A binder for this site has to cover a patch of leucine, isoleucine and valine side chains while accommodating the lysines, glutamates and loop backbone around it. The target is an HTH cro/C1-type domain-containing protein from Eubacteriales, possibly just one domain of it, and the binder is a nanobody. None of these nanobodies has been made or assayed, so all structures and binding effects are predictions.

Target: MTDSRKLKAVIIEKGFTQDQIAELIGMSSATFSYKLNNKVEFKASEILIISKVLELTTQQTMDIFFAENVENKSTKLSAST

Starting nanobody: QVQLQESGGGLVQAGGSLRLSCAASGSSFIMIFAGWYRQAPGKEREFVATITEDDVIKYADSVKGRFTISRDNAKNTVYLQMNSLKPEDTAVYYCAVLMRSYGARRRQYLYWGQGTQVTVSS

Backbone model:
């Protein structure tokens, strides 16, 4: 499950747009949006490439792409962040 | 500053080969991701091949088995070996490079080349 907010935040922090990331990794903007919004999962190969492009640590990769249900955690996240 | 120099394009007969090069100048940077993209007239720019600093490679289905991406870390250069070229491969080919600076301020910079024409005649 992808943490959409964390992924969007890192993309912006690194100076990219979502469209730029999609183009770089060989994915349409529509497909990237679907995966970003958990309509379809990112493939393992896509996670590896995105993690390199965004220079994610192993922990960031796990937090972003292997998150628990983010909606189940949203009220607790505001207390813990 | 980083400057990209693309080379190796040109006119070739179908079935022929070309080798594209994209060299990034600058001693204070590491190339962490590079890719080749192409744009035919009237079409959107499309992905061809990508490579990371850890040699994670991806190809577009249309070029698998014919094209090979590689890199030379010492020269900050990425290559595209294009074999068995077809008229459908005719396009302007662009490299894109993601560089990471060394030093107290780590920053990532995306650079696009100016493009090199590849024309495959039948």
């Amino acid at each position: 499950m992808t943490d959409s907010r964390k992924l969007k935040a890192v993309i912006i922090e690194k100076g990219f747009t979502q469209d730029q990331i999609a183009e770089l990794i060989g994915m349409s903007s529509a497909t990237f949006s679907y995966k970003l919004n958990n309509k379809v999962e990112f493939k393992a190969s896509e996670i590896l490439i995105i993690s390199k492009v965004l220079e994610l640590t192993t922990q960031q990769t796990m937090d972003i792409f292997f998150a628990e249900n983010v909606e189940n955690k949203s009220t607790k996240l505001s207390a813990s962040t | 500053q980083v400057q990209l120099q693309e080379s190796g394009g040109g006119l070739v007969q179908a079935g022929g080969s070309l080798r594209l090069s994209c060299a990034a100048s600058g001693s204070s940077f590491i190339m962490i991701f590079a890719g080749w993209y192409r744009q035919a007239p009237g079409k959107e720019r499309e992905f061809v091949a990508t490579i990371t600093e850890d040699d994670v490679i991806k190809y577009a289905d249309s070029v698998k088995g014919r094209f090979t991406i590689s890199r030379d870390n010492a020269k900050n250069t990425v290559y595209l070996q294009m074999n068995s070229l077809k008229p459908e491969d005719t396009a302007v080919y662009y490299c894109a490079v993601l560089m990471r600076s060394y030093g107290a301020r780590r920053r990532q910079y995306l650079y696009w080349g100016q493009g090199t024409q590849v024309t495959v005649s039948s």

Numbering runs sequentially along each chain, with no antibody scheme. Residues belong to the binder unless marked as the target's.

At the outset, framework residues Tyr37, Arg45, Phe47 and Trp112 meet the target's stretch from Glu23 to Gly26. CDR2 faces target Ile49 and Lys52, while CDR1 and CDR3 reach target Leu24, Val53 and Glu55. Each candidate is built on the baseline, meaning the best design so far, and its mutations are kept only if it does better.

## Candidate 1

Met99→Val and Leu110→Ile, both in CDR3, are expected to help greatly. Leu110 lay against target Leu24, and isoleucine keeps that contact while also reaching target Phe16. Nearby, Leu98 picks up target Leu24, although Gln108 leaves target Glu55.

Fuller coverage of the nonpolar patch is a plausible cause. Position 99 has no stable contact before or after, but it could influence loop shape, so the credit belongs to the pair. This becomes the baseline.

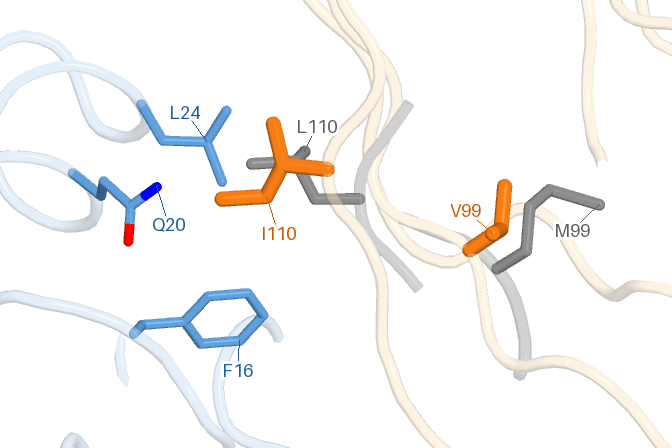
Leu110→Ile and Met99→Val with target Phe16, Gln20 and Leu24, showing old side chains in gray, new ones in orange and target residues in blue. Only one of the repeated predictions is pictured each time, with dashes for its possible hydrogen bonds; a bond that most other predictions lack is treated as absent in the text.

## Candidate 2

Lys58→Tyr in CDR2, with Tyr109→Gln and Ile110→Thr in CDR3, is expected to hurt badly. No reliable binding arrangement emerges, so only the old contacts offer clues. Lys58 hydrogen-bonded to the backbone of target Ile25 and rested on target Ile49, a combination a rigid ring may struggle to reproduce. Threonine also offers target Phe16 and Leu24 less nonpolar surface than isoleucine, whereas Tyr109 had little contact to lose.

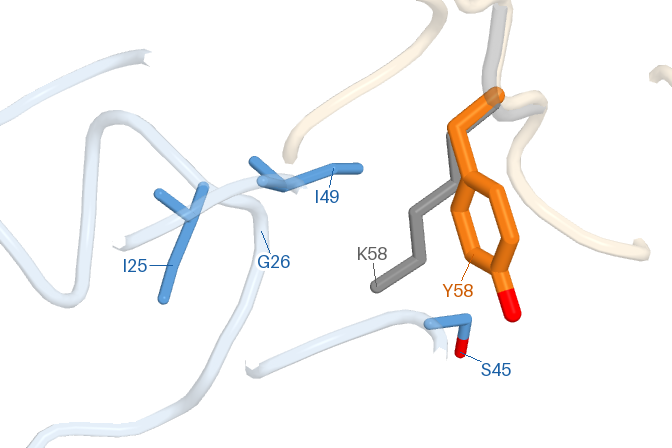
Lys58→Tyr, overlaid on the earlier design's pose, with target Ile25, Gly26, Ser45 and Ile49.

## Candidate 3

On its own, Thr50→Ile in CDR2 is expected to hurt. Threonine only grazed target Leu24, while isoleucine sits against target Ile49. Its neighbors shift, however: Val56 trades target Lys52 for Ile49, Lys58 loses target Ile49, and Leu98 loses target Leu24. Phe47 gains target Ile25, but in these surroundings the larger side chain seems to displace more than it adds.

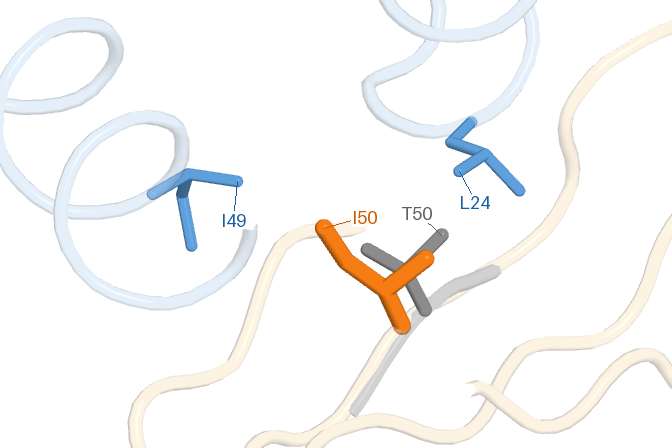
Thr50→Ile with target Leu24 and Ile49.

## Candidate 4

Phe33→Leu in CDR1, Thr52→Val in CDR2 and Tyr109→Leu in CDR3 are together expected to help. Leu33 keeps the ring's contacts with target Leu24 and Val53 but gives up target Ile49. Val52 lies along target Lys52 as threonine did, with a methyl replacing the hydroxyl, which may better suit the lysine's hydrocarbon stem. Position 109 still only brushes target Phe16.

The salt bridge to target Lys52 passes from Asp54 to Glu53, and Phe47 gains target Ile25. No mutation can be singled out, and all three enter the baseline.

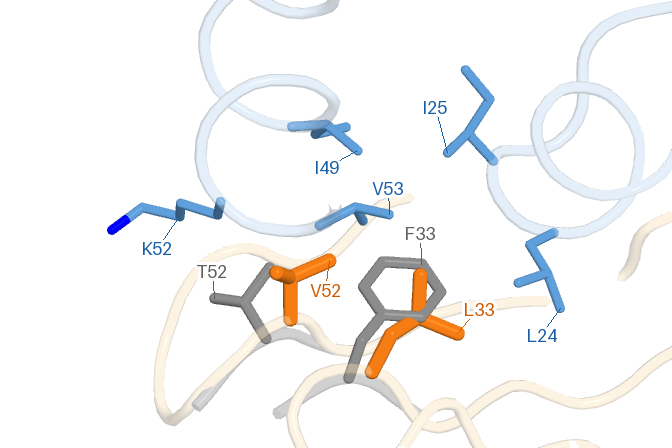
Phe33→Leu and Thr52→Val with target Leu24, Ile25, Ile49, Lys52 and Val53.

## Candidate 5

Combining Ile32→Val in CDR1 with Ala96→Ile and Arg100→Pro in CDR3 is expected to hurt severely. The complex cannot be modelled with confidence. Ile32 touched target Glu55, Arg100 formed a salt bridge with it, and Ala96 sat at the edge of target Leu24. Proline could distort the loop's backbone, or isoleucine could crowd the space that alanine occupied, but these effects cannot be separated.

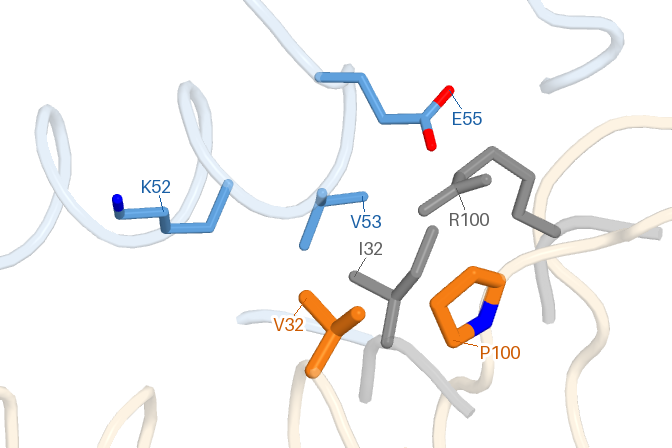
Ile32→Val and Arg100→Pro with target Lys52, Val53 and Glu55.

## Candidate 6

Thr50→Asp, Arg100→Lys and Leu109→Gly are expected to hurt a great deal. No trustworthy placement is found. Lysine retains the charge that paired with target Glu55, and Leu109 had only marginal contact with target Phe16. That makes aspartate a reasonable suspect, since it brings a charge close to target Leu24, where shedding water would be costly.

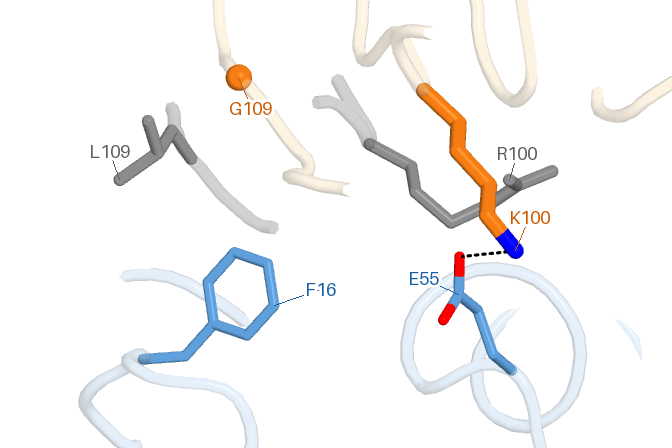
Arg100→Lys and Leu109→Gly with target Phe16 and Glu55.

## Candidate 7

Ile32→Leu, Val56→Ser and Leu109→Gly are expected to make little difference. Leu32 still touches target Glu55, and position 109 remains peripheral. In CDR2, Ser56 exchanges valine's packing against target Leu48, Ile49 and Lys52 for a hydrogen bond to that lysine.

Asp55 also gains a salt bridge to target Lys52, and Gln108 a hydrogen bond to target Glu55, so polar gains may offset the lost packing. The baseline stays, and Gly109 now looks an unlikely sole cause of the previous result.

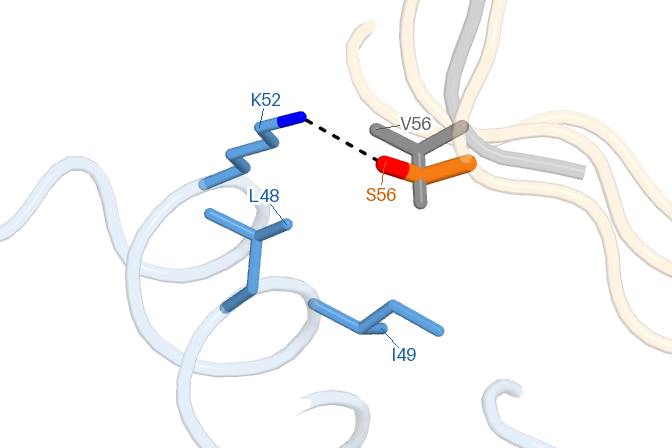
Val56→Ser with target Leu48, Ile49 and Lys52.

## Candidate 8

With Lys58→Ser in CDR2 and Leu98→Trp and Arg106→Lys in CDR3, the changes are expected to hurt heavily. The binder's position becomes uncertain. Leu98 nestled among target Phe16, Leu24 and Val53, where tryptophan may be too bulky. Serine is probably too short to inherit Lys58's hydrogen bonds to the backbone of target Ile25 and Gly26. Arg106 only skimmed target Gly15.

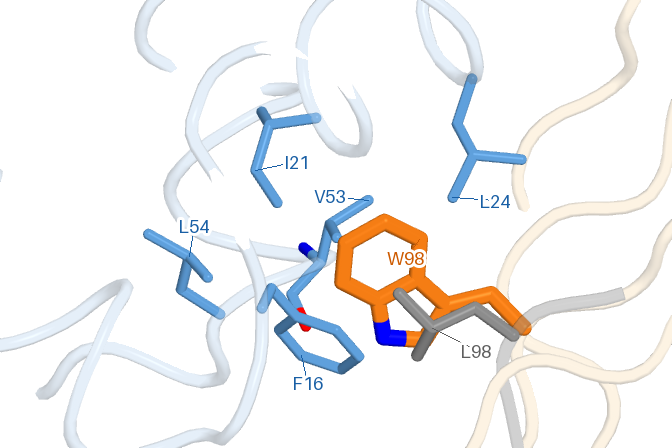
Leu98→Trp with target Phe16, Ile21, Leu24, Val53 and Leu54.

## Candidate 9

Lys58→Phe, Leu98→Ile and Ile110→Gln are expected to hurt sharply. There is no dependable complex to inspect. Phenylalanine's side chain cannot donate hydrogen bonds to the target backbone, and glutamine puts an amide where Ile110 covered target Phe16, Gln20 and Leu24. Isoleucine at 98 remains nonpolar but branches closer to the backbone, which might alter its fit.

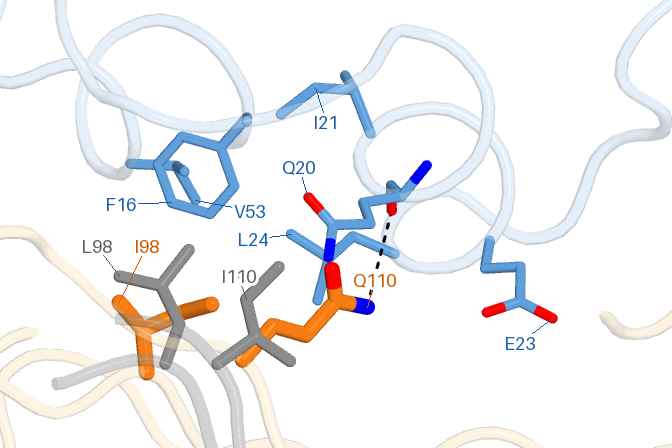
Ile110→Gln and Leu98→Ile with target Phe16, Gln20, Ile21, Glu23, Leu24 and Val53.

## Candidate 10

The set Leu33→Phe, Ala96→Asn and Leu98→Asp is expected to hurt substantially. It yields no convincing binding mode. Phe33 was accommodated in earlier baselines, so suspicion falls on the polar replacements. Aspartate would put a charge among target Phe16, Leu24 and Val53, and asparagine adds an amide beside the same leucine.

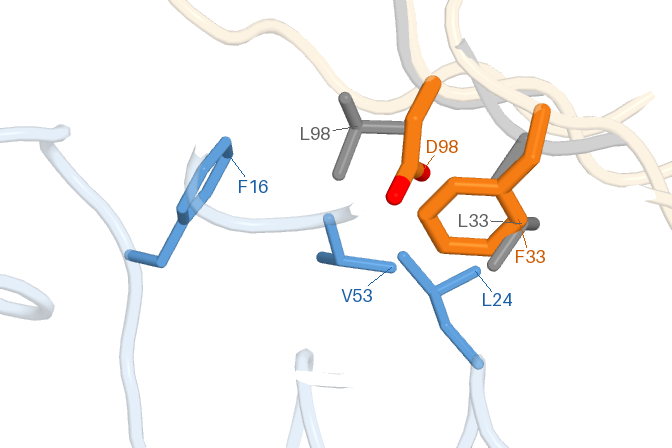
Leu33→Phe and Leu98→Asp, superimposed on the earlier design's pose, with target Phe16, Leu24 and Val53.

## Candidate 11

Pairing Lys58→Phe with Ile110→Asn is expected to hurt badly. The modelled complex is unreliable even with Leu98 intact. The pair removes both the amine that bonded to the backbone of target Ile25 and Gly26 and the nonpolar cover over target Phe16 and Leu24, and either loss could contribute.

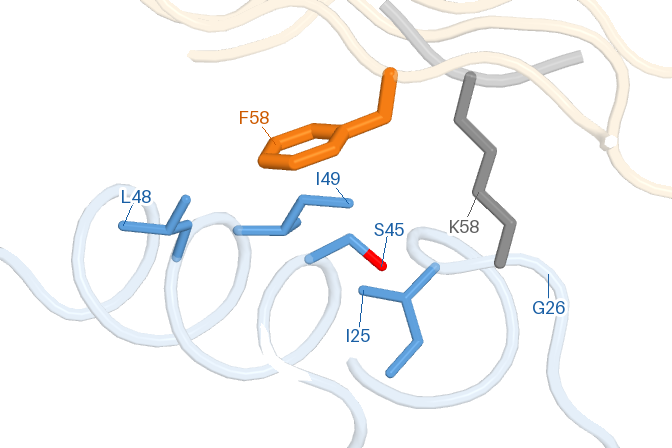
Lys58→Phe with target Ile25, Gly26, Ser45, Leu48 and Ile49.

## Candidate 12

Thr50→Ile, made on the present baseline, is expected to help. Where threonine barely reached target Leu24, isoleucine settles against target Ile25 and Ile49, and its neighbors keep their contacts.

The same mutation was unfavorable in candidate 3, before positions 33, 52 and 109 changed. Phe33 also touched target Ile49, so shrinking it to leucine may have made room. A mutation's value can depend on the residues around it. Ile50 joins the baseline.

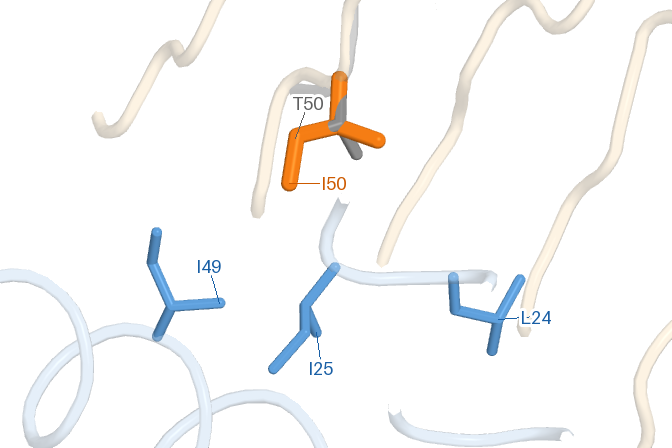
Thr50→Ile with target Leu24, Ile25 and Ile49.

## Candidate 13

Ile110→Asn alone is expected to hurt. Asparagine keeps target Leu24 but loses target Phe16 and Gln20, and Gln108 drops its hydrogen bond to target Lys14. This isolated change supports a nonpolar side chain at 110. The penalty is milder than in candidate 11, suggesting that Lys58→Phe added harm there, though the baselines differ.

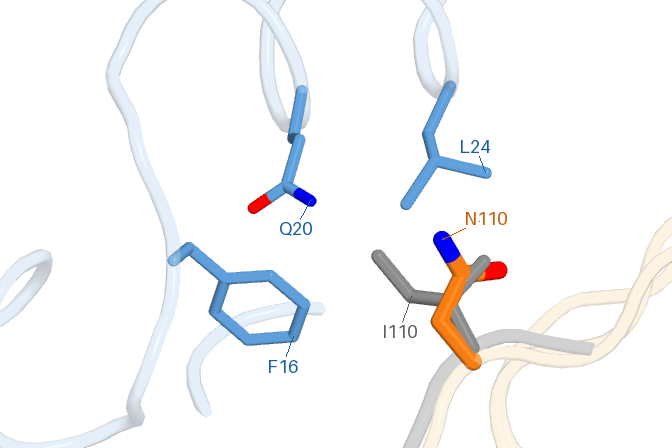
Ile110→Asn with target Phe16, Gln20 and Leu24.

## Candidate 14

Together, Val52→Pro and Leu109→Lys are expected to hurt. Proline keeps target Lys52 and adds target Ile49, but Val56 loses that isoleucine. Lys109 remains at the fringe of target Phe16, while Gln108 switches its hydrogen bond from target Lys14 to Glu55. Proline may strain CDR2, though these exchanges do not clearly explain the decline.

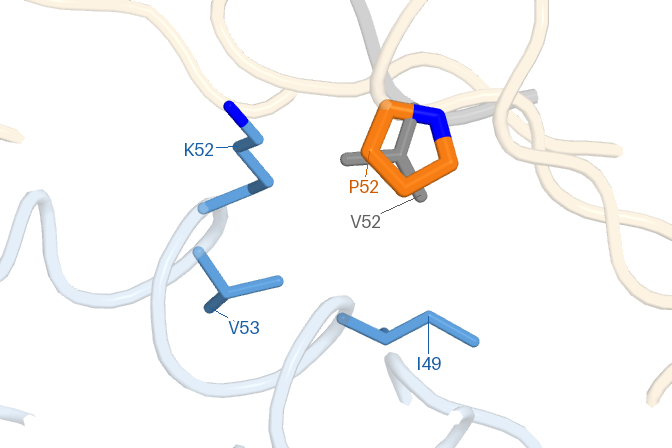
Val52→Pro with target Ile49, Lys52 and Val53.

## Candidate 15

Little change is expected from Glu53→Asn in CDR2 and Arg106→Thr in CDR3. Asn53 gives up the salt bridge and packing with target Lys52, and Thr106 loses arginine's faint contact with target Glu55. The bridge appears dispensable, perhaps because water competes for both charges. The baseline is unchanged.

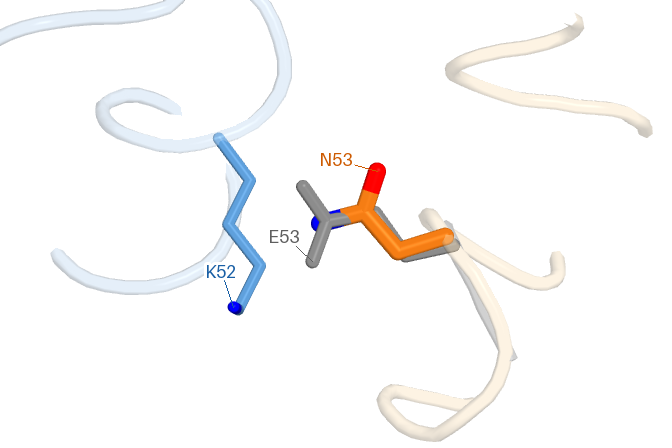
Glu53→Asn with target Lys52.

## Candidate 16

Glu53→Gly and Val56→Leu, with Tyr102→Leu in CDR3, are expected to leave binding about the same. Gly53 has no lasting contact with target Lys52, again suggesting that the bridge is optional. Leu56 covers target Leu48, Ile49 and Lys52 just as valine did, and Ile32 gains target Val53. Position 102 stays off the interface.

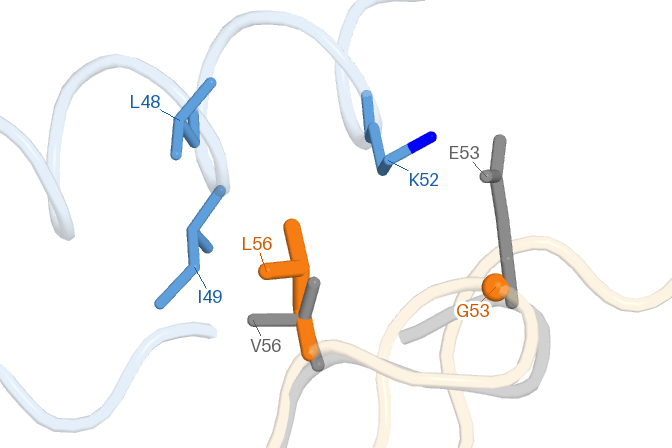
Val56→Leu and Glu53→Gly with target Leu48, Ile49 and Lys52.

## Candidate 17

Asp55→Ser in CDR2 and Arg100→Ile in CDR3 are expected to be roughly neutral. Ser55 loses a slight contact with target Lys52. Ile100 still leans on target Glu55 without arginine's salt bridge, while Ile32 moves off that glutamate. Losing the charge at 100 is therefore unlikely to explain candidate 5 by itself.

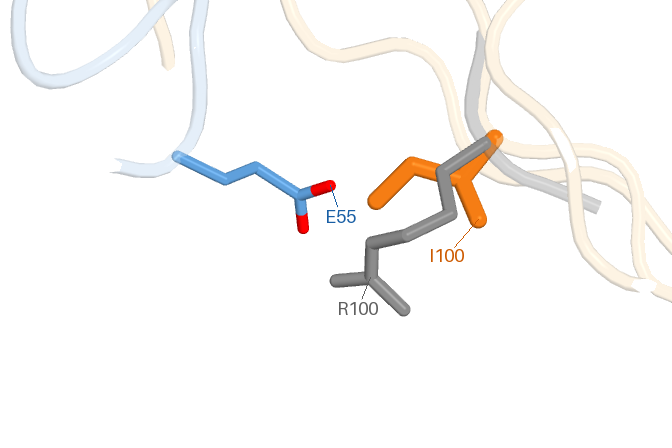
Arg100→Ile with target Glu55.

## What this target wants

The best design is candidate 12, which carries Phe33→Leu, Thr50→Ile, Thr52→Val, Met99→Val, Tyr109→Leu and Leu110→Ile. It has a confidently modelled interface and is predicted to bind far better than the starting nanobody.

Final nanobody: QVQLQESGGGLVQAGGSLRLSCAASGSSFIMILAGWYRQAPGKEREFVAIIVEDDVIKYADSVKGRFTISRDNAKNTVYLQMNSLKPEDTAVYYCAVLVRSYGARRRQLIYWGQGTQVTVSS

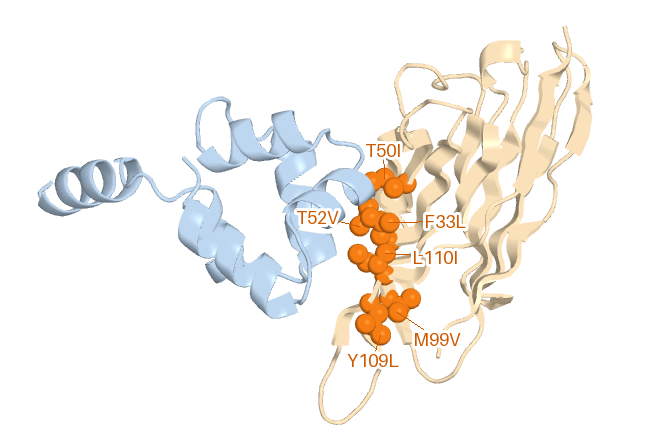
The whole final complex, with the target in pale blue, the binder in pale orange and side chains that differ from the start as orange spheres.

The predictions favor medium-sized aliphatic side chains over the target's nonpolar patch. Leu33, Leu98 and Ile110 collectively cover target Phe16, Leu24 and Val53. Ile50 fills in against target Ile25 and Ile49 when accompanied by Leu33, Val52 and Leu109, and Val52 and Val56 lie along target Lys52.

They also favor keeping Lys58 for its hydrogen bonds to the target backbone, although it was never changed alone. Tyr37, which bonds to the backbone of target Leu24, and Arg45, which pairs with target Glu23, persist but were never varied. The salt bridges from positions 53 and 100 look optional, and positions 56 and 109 allow some variety.

The clearest thing to avoid is a polar side chain at 110. On the weaker evidence of combined mutations, the predictions also disfavor charge at 50 or 98, extra bulk at 96 or 98, and proline at 52 or 100.